A phenylalanine on a β-strand is the only aromatic residue at this site on a gammaproteobacterial β-galactosidase (the chain shown may be a single domain). Its neighbours are mostly aliphatic, with a few lysines and a glutamate among them. All structures and binding outcomes here are computed predictions, with no affinity measurements behind them.

Target sequence: MRKKAELHEQYIDIQLLLNGEERILFGMAGTARQCEEFHHEDDYQLCSAIENEQAIILKPGMFAVFMPGEPHKPGCVVGEPSEIKKVVVKIKVDLMA

Starting binder, a 93-residue miniprotein: GKRKRPITLTITYPDGKKKTYTIIIIYDDDDFDDDDDYILLLIAIAAAIVKARGGIILDISATVEEDSVTVEVTFLRNGKIETMTITISKLNQ

In silico complex, binder last:
Amino acid sequence: MRKKAELHEQYIDIQLLLNGEERILFGMAGTARQCEEFHHEDDYQLCSAIENEQAIILKPGMFAVFMPGEPHKPGCVVGEPSEIKKVVVKIKVDLMA
Amino acid sequence: GKRKRPITLTITYPDGKKKTYTIIIIYDDDDFDDDDDYILLLIAIAAAIVKARGGIILDISATVEEDSVTVEVTFLRNGKIETMTITISKLNQ
Repeated sequence: MRKKAELHEQYIDIQLLLNGEERILFGMAGTARQCEEFHHEDDYQLCSAIENEQAIILKPGMFAVFMPGEPHKPGCVVGEPSEIKKVVVKIKVDLMA
Repeated sequence: GKRKRPITLTITYPDGKKKTYTIIIIYDDDDFDDDDDYILLLIAIAAAIVKARGGIILDISATVEEDSVTVEVTFLRNGKIETMTITISKLNQ
């Protein structure tokens, strides 16, 4: 419950799970609340809450794509803590215009 | 430990234009090493690109070569079926 949400303005965030299970909490663009100052050099913002928060459980071979402005809390435990293997990809959105 | 690696990504867009990009991937040292990992990564990247363009993926086919992996992506966008290819260079160990 104390994990903060993160969001980006210039990067698409891809979370690919290779082994284990991972719960990610997230919301639509514009649903982040109680946000801290934006860190422009590293392109992120931390926020304490997500309005209408949703959950997805990633299993091996699954991935989630978060567009700019979509808040997400990766690394949430499913049941008991377990080892996971994942790849995170950051893609600057202006490459896809 | 975690690795932060640049990877070369080449995209041939539906209009035939070809562009090369450097993207950053973040993974643990022993977590990203076989052809299936590259295929899964390209599928995730294709999903992100098609989503960003307002499309829906219809089909993906993969070709694995010695030094690279390529996916051909067929997607629906604005009522039209379009294709693009995405090629990633394999990391040297």

In the starting model, the binder's second strand pairs with the target's backbone at Val88 and Lys90. Its first helix lies across the target's sheet, covering that phenylalanine, Phe63, and a binder loop reaches target Lys85. Each mutant is made from the template, meaning the best design so far, and all substitutions are in the binder.

## Mutant 1: positions 40 and 44

Consider Leu40→Trp + Ala44→Phe, which is predicted to worsen binding greatly. In the template, these helix residues face the sheet, Leu40 against target Leu16 and Gly61, and Ala44 against target Phe63. The mutant cannot be placed reliably on the target. The larger rings plausibly hold the helix off the sheet, though either could be responsible. The template stays.

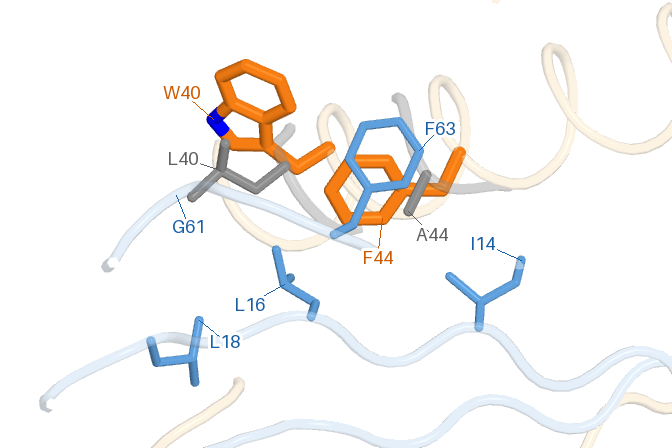
Leu40→Trp + Ala44→Phe near target Leu16, Gly61 and Phe63, with old side chains in gray, new ones in orange and target residues in blue. In every panel, a dashed line is a polar contact in that particular model; the text follows the consensus of the predictions, so the two can differ.

## Mutant 2: positions 32 and 49

Judged against the template, Phe32→Val + Ile49→Phe confers essentially no change in predicted binding. Loop residue Phe32 rests on target Val87, whereas the shorter valine only grazes Val87 and Leu18. In the helix, Phe49 meets target Met96 just as isoleucine does. The salt bridge from binder Asp31 to target Lys85 disappears, with no evident net cost. Neither substitution is kept.

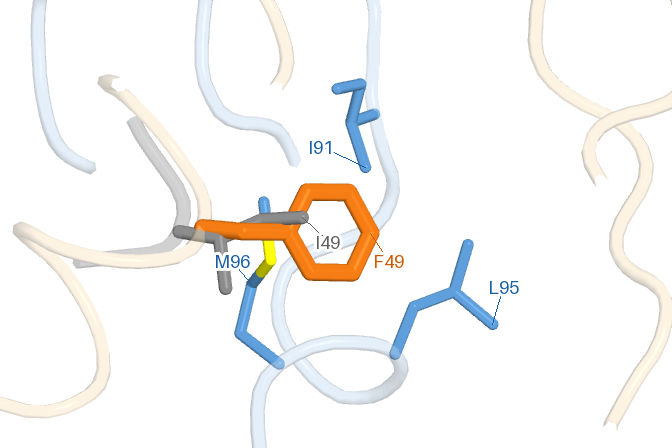
Ile49→Phe beside target Ile91, Leu95 and Met96.

## Mutant 3: positions 9, 34 and 64

Relative to the template, Leu9→Ile + Asp34→Ser + Val64→Ile seems, in the model, to favor complex formation. These positions, in the first strand, the loop and the third strand, make no lasting contact with the target before or after. Binder Ile23 does begin to pack against target Ile91, which suggests an indirect adjustment that cannot be assigned to one substitution. This mutant becomes the template.

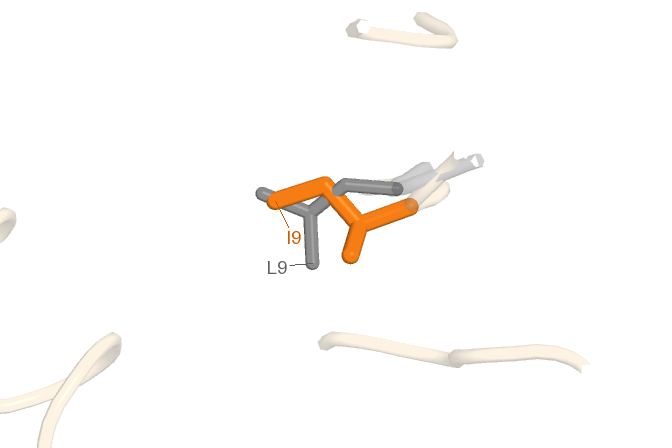
Leu9→Ile, with no target residue near enough to draw.

## Mutant 4: positions 41, 45 and 48

Consider Leu41→Phe + Ile45→Phe + Ala48→Gly, which is expected to weaken binding sharply. All three lie on the helix's contact face: Leu41 meets target Leu16, Ile45 meets target Ile91, and Ala48 meets target Ile14 and Val65. No trustworthy complex emerges for the mutant. The rings may crowd the sheet, while glycine removes a packing methyl group and tends to destabilize helices. The mutant is dropped.

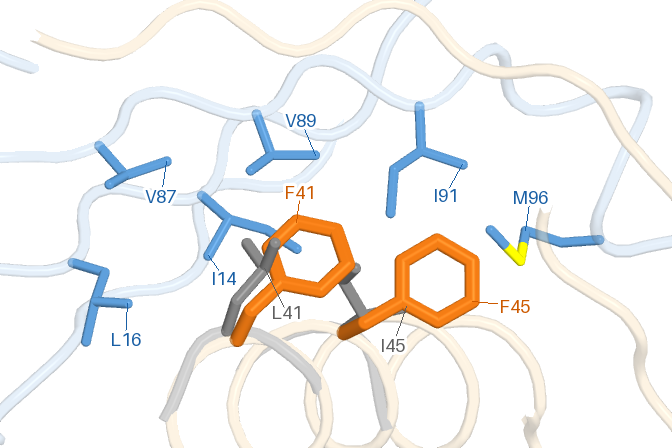
Leu41→Phe and Ile45→Phe near target Leu16, Val89 and Ile91.

## Mutant 5: positions 30, 47 and 48

Judged against the template, Asp30→Ile + Ala47→Arg + Ala48→Glu confers much diminished predicted binding. Ile30 packs against target Lys85, which the aspartate only brushes, and Arg47 keeps the alanine's contact with target Phe63. Glu48 retains target Val65 but loses Ile14, and binder Ile43 leaves Phe63. Gains elsewhere, including a salt bridge from binder Asp37 to target Lys85, do not compensate. Placing charges against a nonpolar surface is a likely cost, and the template stands.

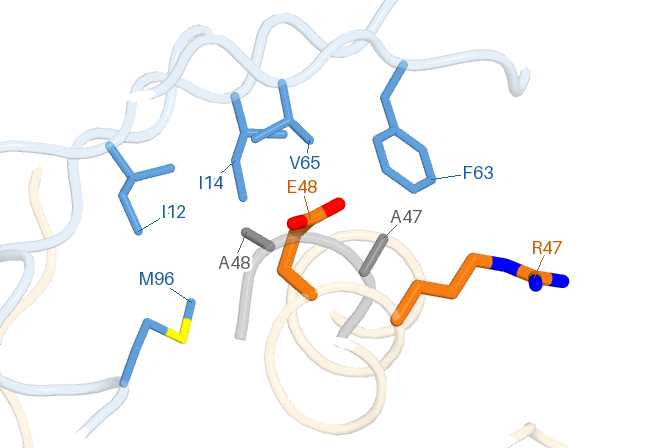
Ala47→Arg and Ala48→Glu near target Ile14, Phe63 and Val65.

## Mutant 6: position 44

Relative to the template, Ala44→Lys seems to disfavor complex formation strongly in the prediction. Alanine sits against target Phe63, and with lysine the binding mode becomes uncertain. This lone substitution shows that position 44 is sensitive in its own right. Lysine is charged and mutant 1's phenylalanine is not, so lack of room is the simplest explanation that covers both. Ala44 stays.

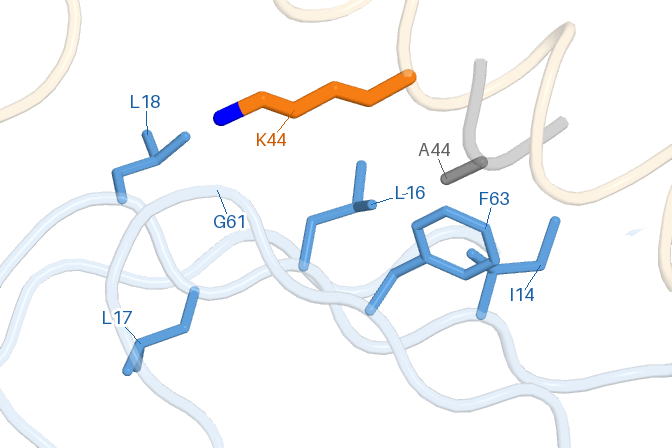
Ala44→Lys among target Ile14, Leu16, Gly61 and Phe63.

## Mutant 7: position 25

Consider Ile25→Val, which is predicted to improve binding. On the pairing strand, isoleucine packs against target Val89, while valine only skims target Val87, Val88 and Val89. Binder Ile23 now reaches Val89, and binder Asp31 shifts its packing from target Lys85 to Leu18. Valine keeps the β-branching that suits a strand, and being one carbon smaller may let its neighbours settle closer. Val25 joins the template.

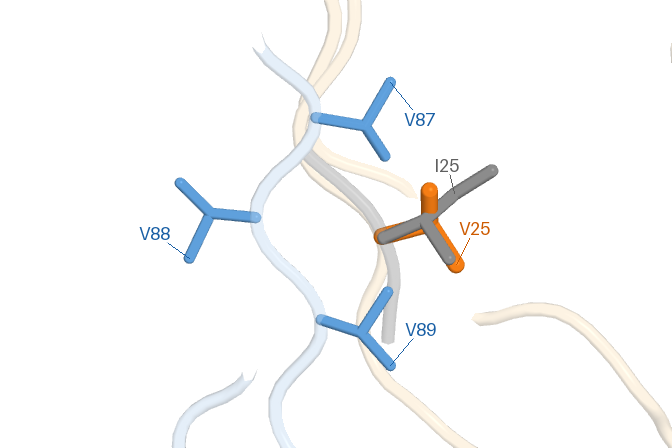
Ile25→Val opposite target Val87, Val88 and Val89.

## Mutant 8: positions 25, 26 and 48

Judged against the template, Val25→Leu + Ile26→Val + Ala48→Glu confers diminished binding in the model. Leu25 packs more fully on target Val87 and Val89. Val26 keeps the backbone hydrogen bond to target Val88, but its side chain moves from Val88 to Lys90. Glu48 trades target Ile14 for Met96 while still touching Val65, and binder Ile43 again leaves target Phe63. The echo of mutant 5 points toward the glutamate without isolating it. Nothing is carried forward.

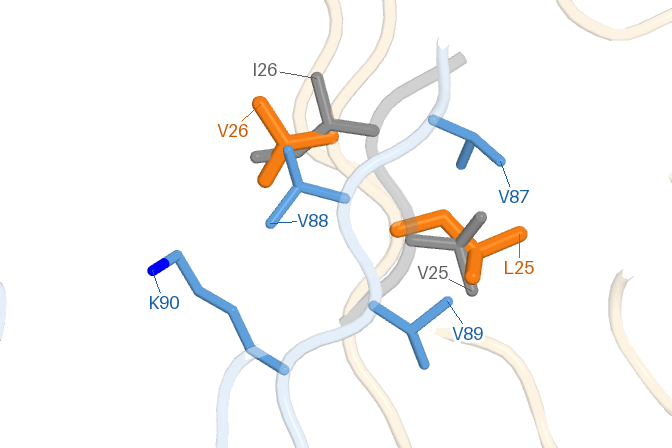
Val25→Leu and Ile26→Val along target Val87, Val88, Val89 and Lys90.

## Mutant 9: position 30

Relative to the template, Asp30→Pro seems to disfavor the modelled complex. The aspartate's glancing contact with target Lys85 vanishes, and neighbouring binder Asp31 loses target Leu18. Proline restricts the backbone and has no amide hydrogen, so it may bend the loop away from the target. Asp30 remains.

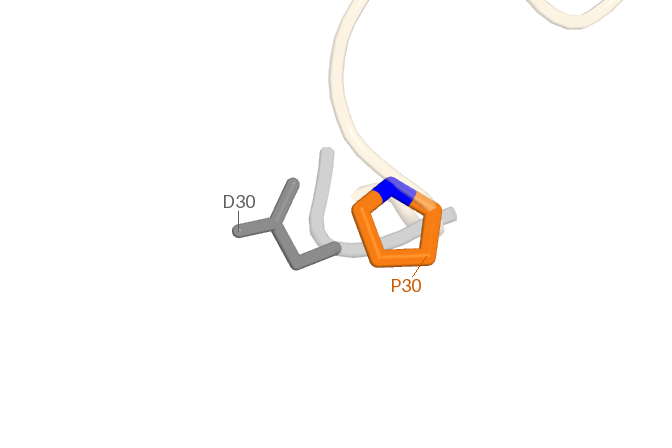
Asp30→Pro, with the old binder laid onto the new pose and no target residue close enough to show.

## Mutant 10: positions 21 and 49

Consider Tyr21→Met + Ile49→Ala, which is expected to strengthen binding. Each position keeps its partner: Met21 on the second strand meets target Leu95, and Ala49 on the helix meets target Met96. Binder Ile11 now also reaches Met96, binder Asp28 hydrogen-bonds to the backbone of target Lys86, and binder Asp30 packs on target Lys85.

In exchange, the backbone bond between binder Ile24 and target Lys90 goes, as does the packing of binder Tyr27 on target Val87 and of binder Asp31 on target Leu18. Less bulky side chains may let the binder reseat around the target's helix, though their separate effects are unknown. This is the new template.

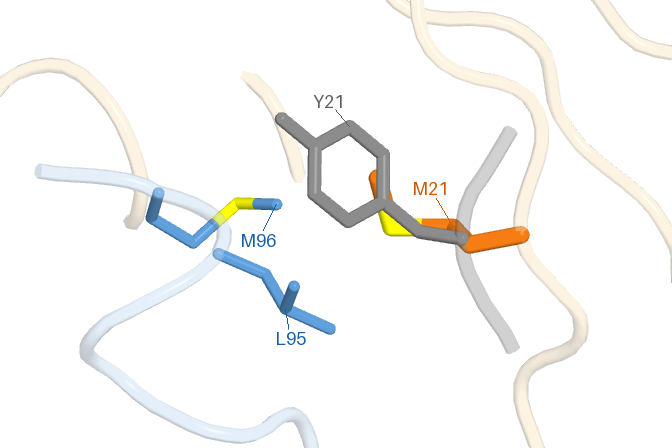
Tyr21→Met next to target Leu95 and Met96.

## Mutant 11: positions 24 and 31

Judged against the template, Ile24→Leu + Asp31→Glu confers no appreciable change in computed binding. Before and after, strand position 24 only skims target Val88, Val89 and Lys90, and loop position 31 only skims target Lys85. Binder Tyr27 regains target Val87, but these conservative changes at lightly engaged positions leave the template in place.

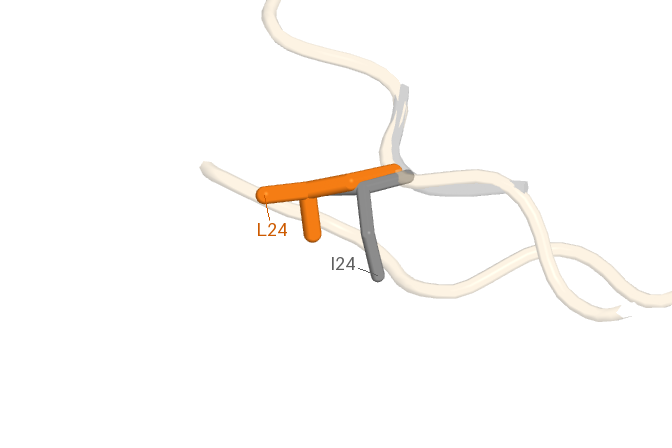
Ile24→Leu, with no target residue within drawing range.

## Mutant 12: positions 26 and 52

Relative to the template, Ile26→Phe + Ala52→Trp seems to disfavor complex formation in the model. Phe26 preserves the backbone bond to target Val88 and adds packing on Val88 and Lys90. Where helix residue Ala52 touches target Met96, tryptophan also spreads over Ile12, Met67, Pro68 and Val93. However, binder Ala48 loses target Ile12 and binder Arg53 loses target Ala97. The added bulk may displace this end of the helix despite the wider contact. Both substitutions are discarded.

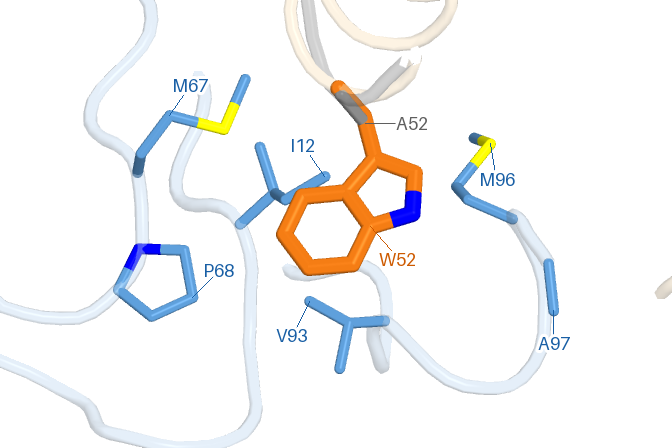
Ala52→Trp among target Ile12, Met67, Pro68, Val93 and Met96.

## Mutant 13: position 19

Consider Lys19→Phe, which is predicted to worsen binding markedly. The lysine, on the second strand, lies against target Leu95, presumably through its flexible hydrocarbon stem, and the ring fails to keep that contact. Farther away, binder Val25, Asp28 and Asp30 lose target Val89, Lys86 and Lys85 respectively, although binder Asp31 regains its salt bridge to Lys85. The binder appears to shift along the whole strand. Lys19 is retained.

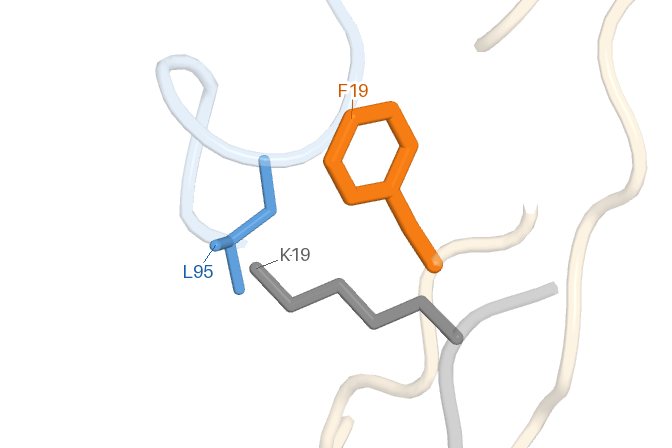
Lys19→Phe near target Leu95.

## Mutant 14: positions 2, 19 and 21

Judged against the template, Lys2→Ile + Lys19→Glu + Met21→Ile confers weaker predicted binding. Position 2 gives up a faint contact with target Lys86. Ile21 still meets target Leu95, but Glu19 does not. Binder Val25, Asp28 and Asp30 lose the same partners as in mutant 13, even as binder Ile24 recovers its backbone bond to target Lys90. Removing Lys19 is the shared change and so the likeliest cause. The template is unchanged.

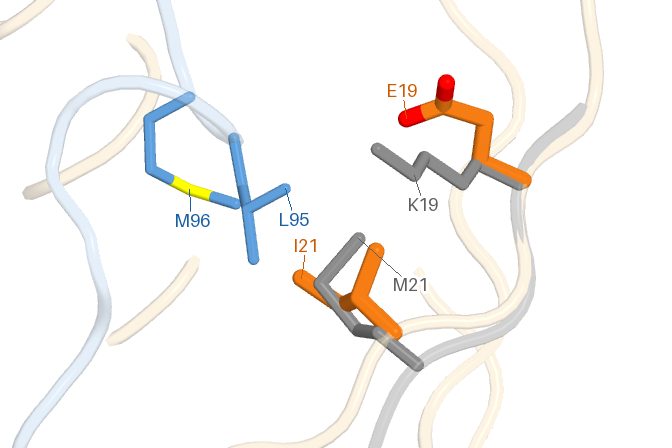
Lys19→Glu and Met21→Ile near target Leu95 and Met96.

## Mutant 15: position 30

Relative to the template, Asp30→Trp seems to leave predicted complex formation about the same. Tryptophan keeps the packing on target Lys85 and extends to Leu18 and Val87, but binder Asp28 loses its hydrogen bond to target Lys86. Gain and loss may cancel. This loop position apparently accepts bulk and loss of charge, which suggests that proline's problem lies in the backbone. The substitution is not adopted.

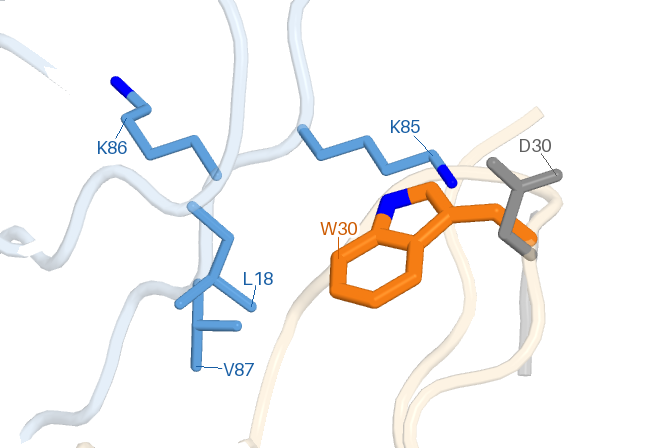
Asp30→Trp beside target Leu18, Lys85 and Val87.

## Mutant 16: positions 11 and 44

Consider Ile11→Val + Ala44→Trp, which is expected to reduce binding severely. On the first strand, Val11 loses the isoleucine's packing on target Met96 and only brushes Leu95. Trp44 touches target Leu16 as well as Phe63, but binder Ile43 comes off Phe63, and binder Asp28 and Asp30 lose target Lys86 and Lys85. New contacts from binder Tyr13 to target Asp94, Leu95 and Ala97 do not make up for this. Crowding at position 44 would fit mutants 1 and 6, though Val11 may contribute. The template holds.

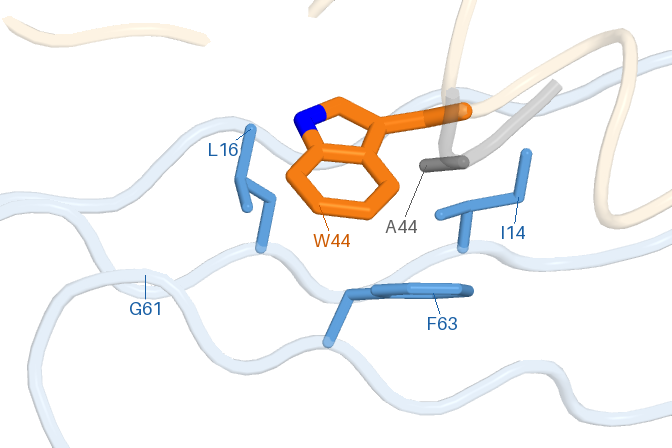
Ala44→Trp near target Ile14, Leu16, Gly61 and Phe63.

## What the predictions favor

The best design is mutant 10, which carries Leu9→Ile + Tyr21→Met + Ile25→Val + Asp34→Ser + Ile49→Ala + Val64→Ile. It is predicted to bind far better than the starting design, and its interface is modelled with confidence.

Final binder: GKRKRPITITITYPDGKKKTMTIIVIYDDDDFDSDDDYILLLIAIAAAAVKARGGIILDISATIEEDSVTVEVTFLRNGKIETMTITISKLNQ

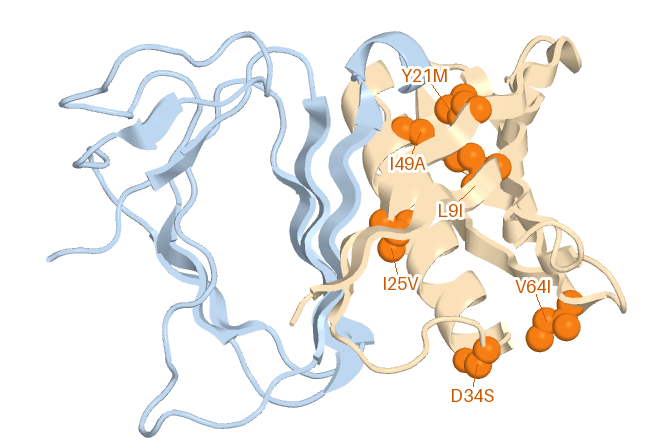
The final complex, with the target in pale blue, the binder in pale orange and side chains that differ from the start as orange spheres.

The predictions favor a helix that presents small, nonpolar side chains to the target's sheet. Binder Ala44 and Ala47 sit on target Phe63, Ala48 on target Ile12, Ile14 and Val65, and Ala49 and Ala52 on target Met96. Aliphatic binder residues Leu40, Ile43 and Ile45 flank them, meeting target Leu16, Phe63 and Ile91 respectively. Polar contacts belong at the rim, where binder Lys51 forms a salt bridge with target Glu70 and binder Arg53 bonds to the backbone of target Ala97.

Beside the helix, the favored binder pairs its strand with the target through the backbone of Ile26 and target Val88, while binder Ile23 and a compact Val25 cover target Val89. Binder Asp28 bonds to the backbone of target Lys86. Long, flexible side chains, binder Lys19 and Met21, lie against target Leu95, and binder Ile11 reaches target Met96.

In the binder, the predictions argue against large side chains at position 44, replacing Lys19 with phenylalanine, and proline at position 30. Evidence from combined substitutions also counts against glutamate at 19 or 48 and further aromatic bulk at 40, 41, 45 or 52. A larger side chain that touches more of this target is not necessarily predicted to bind better, and the models instead favor residues that let the helix and strand lie close together on its surface.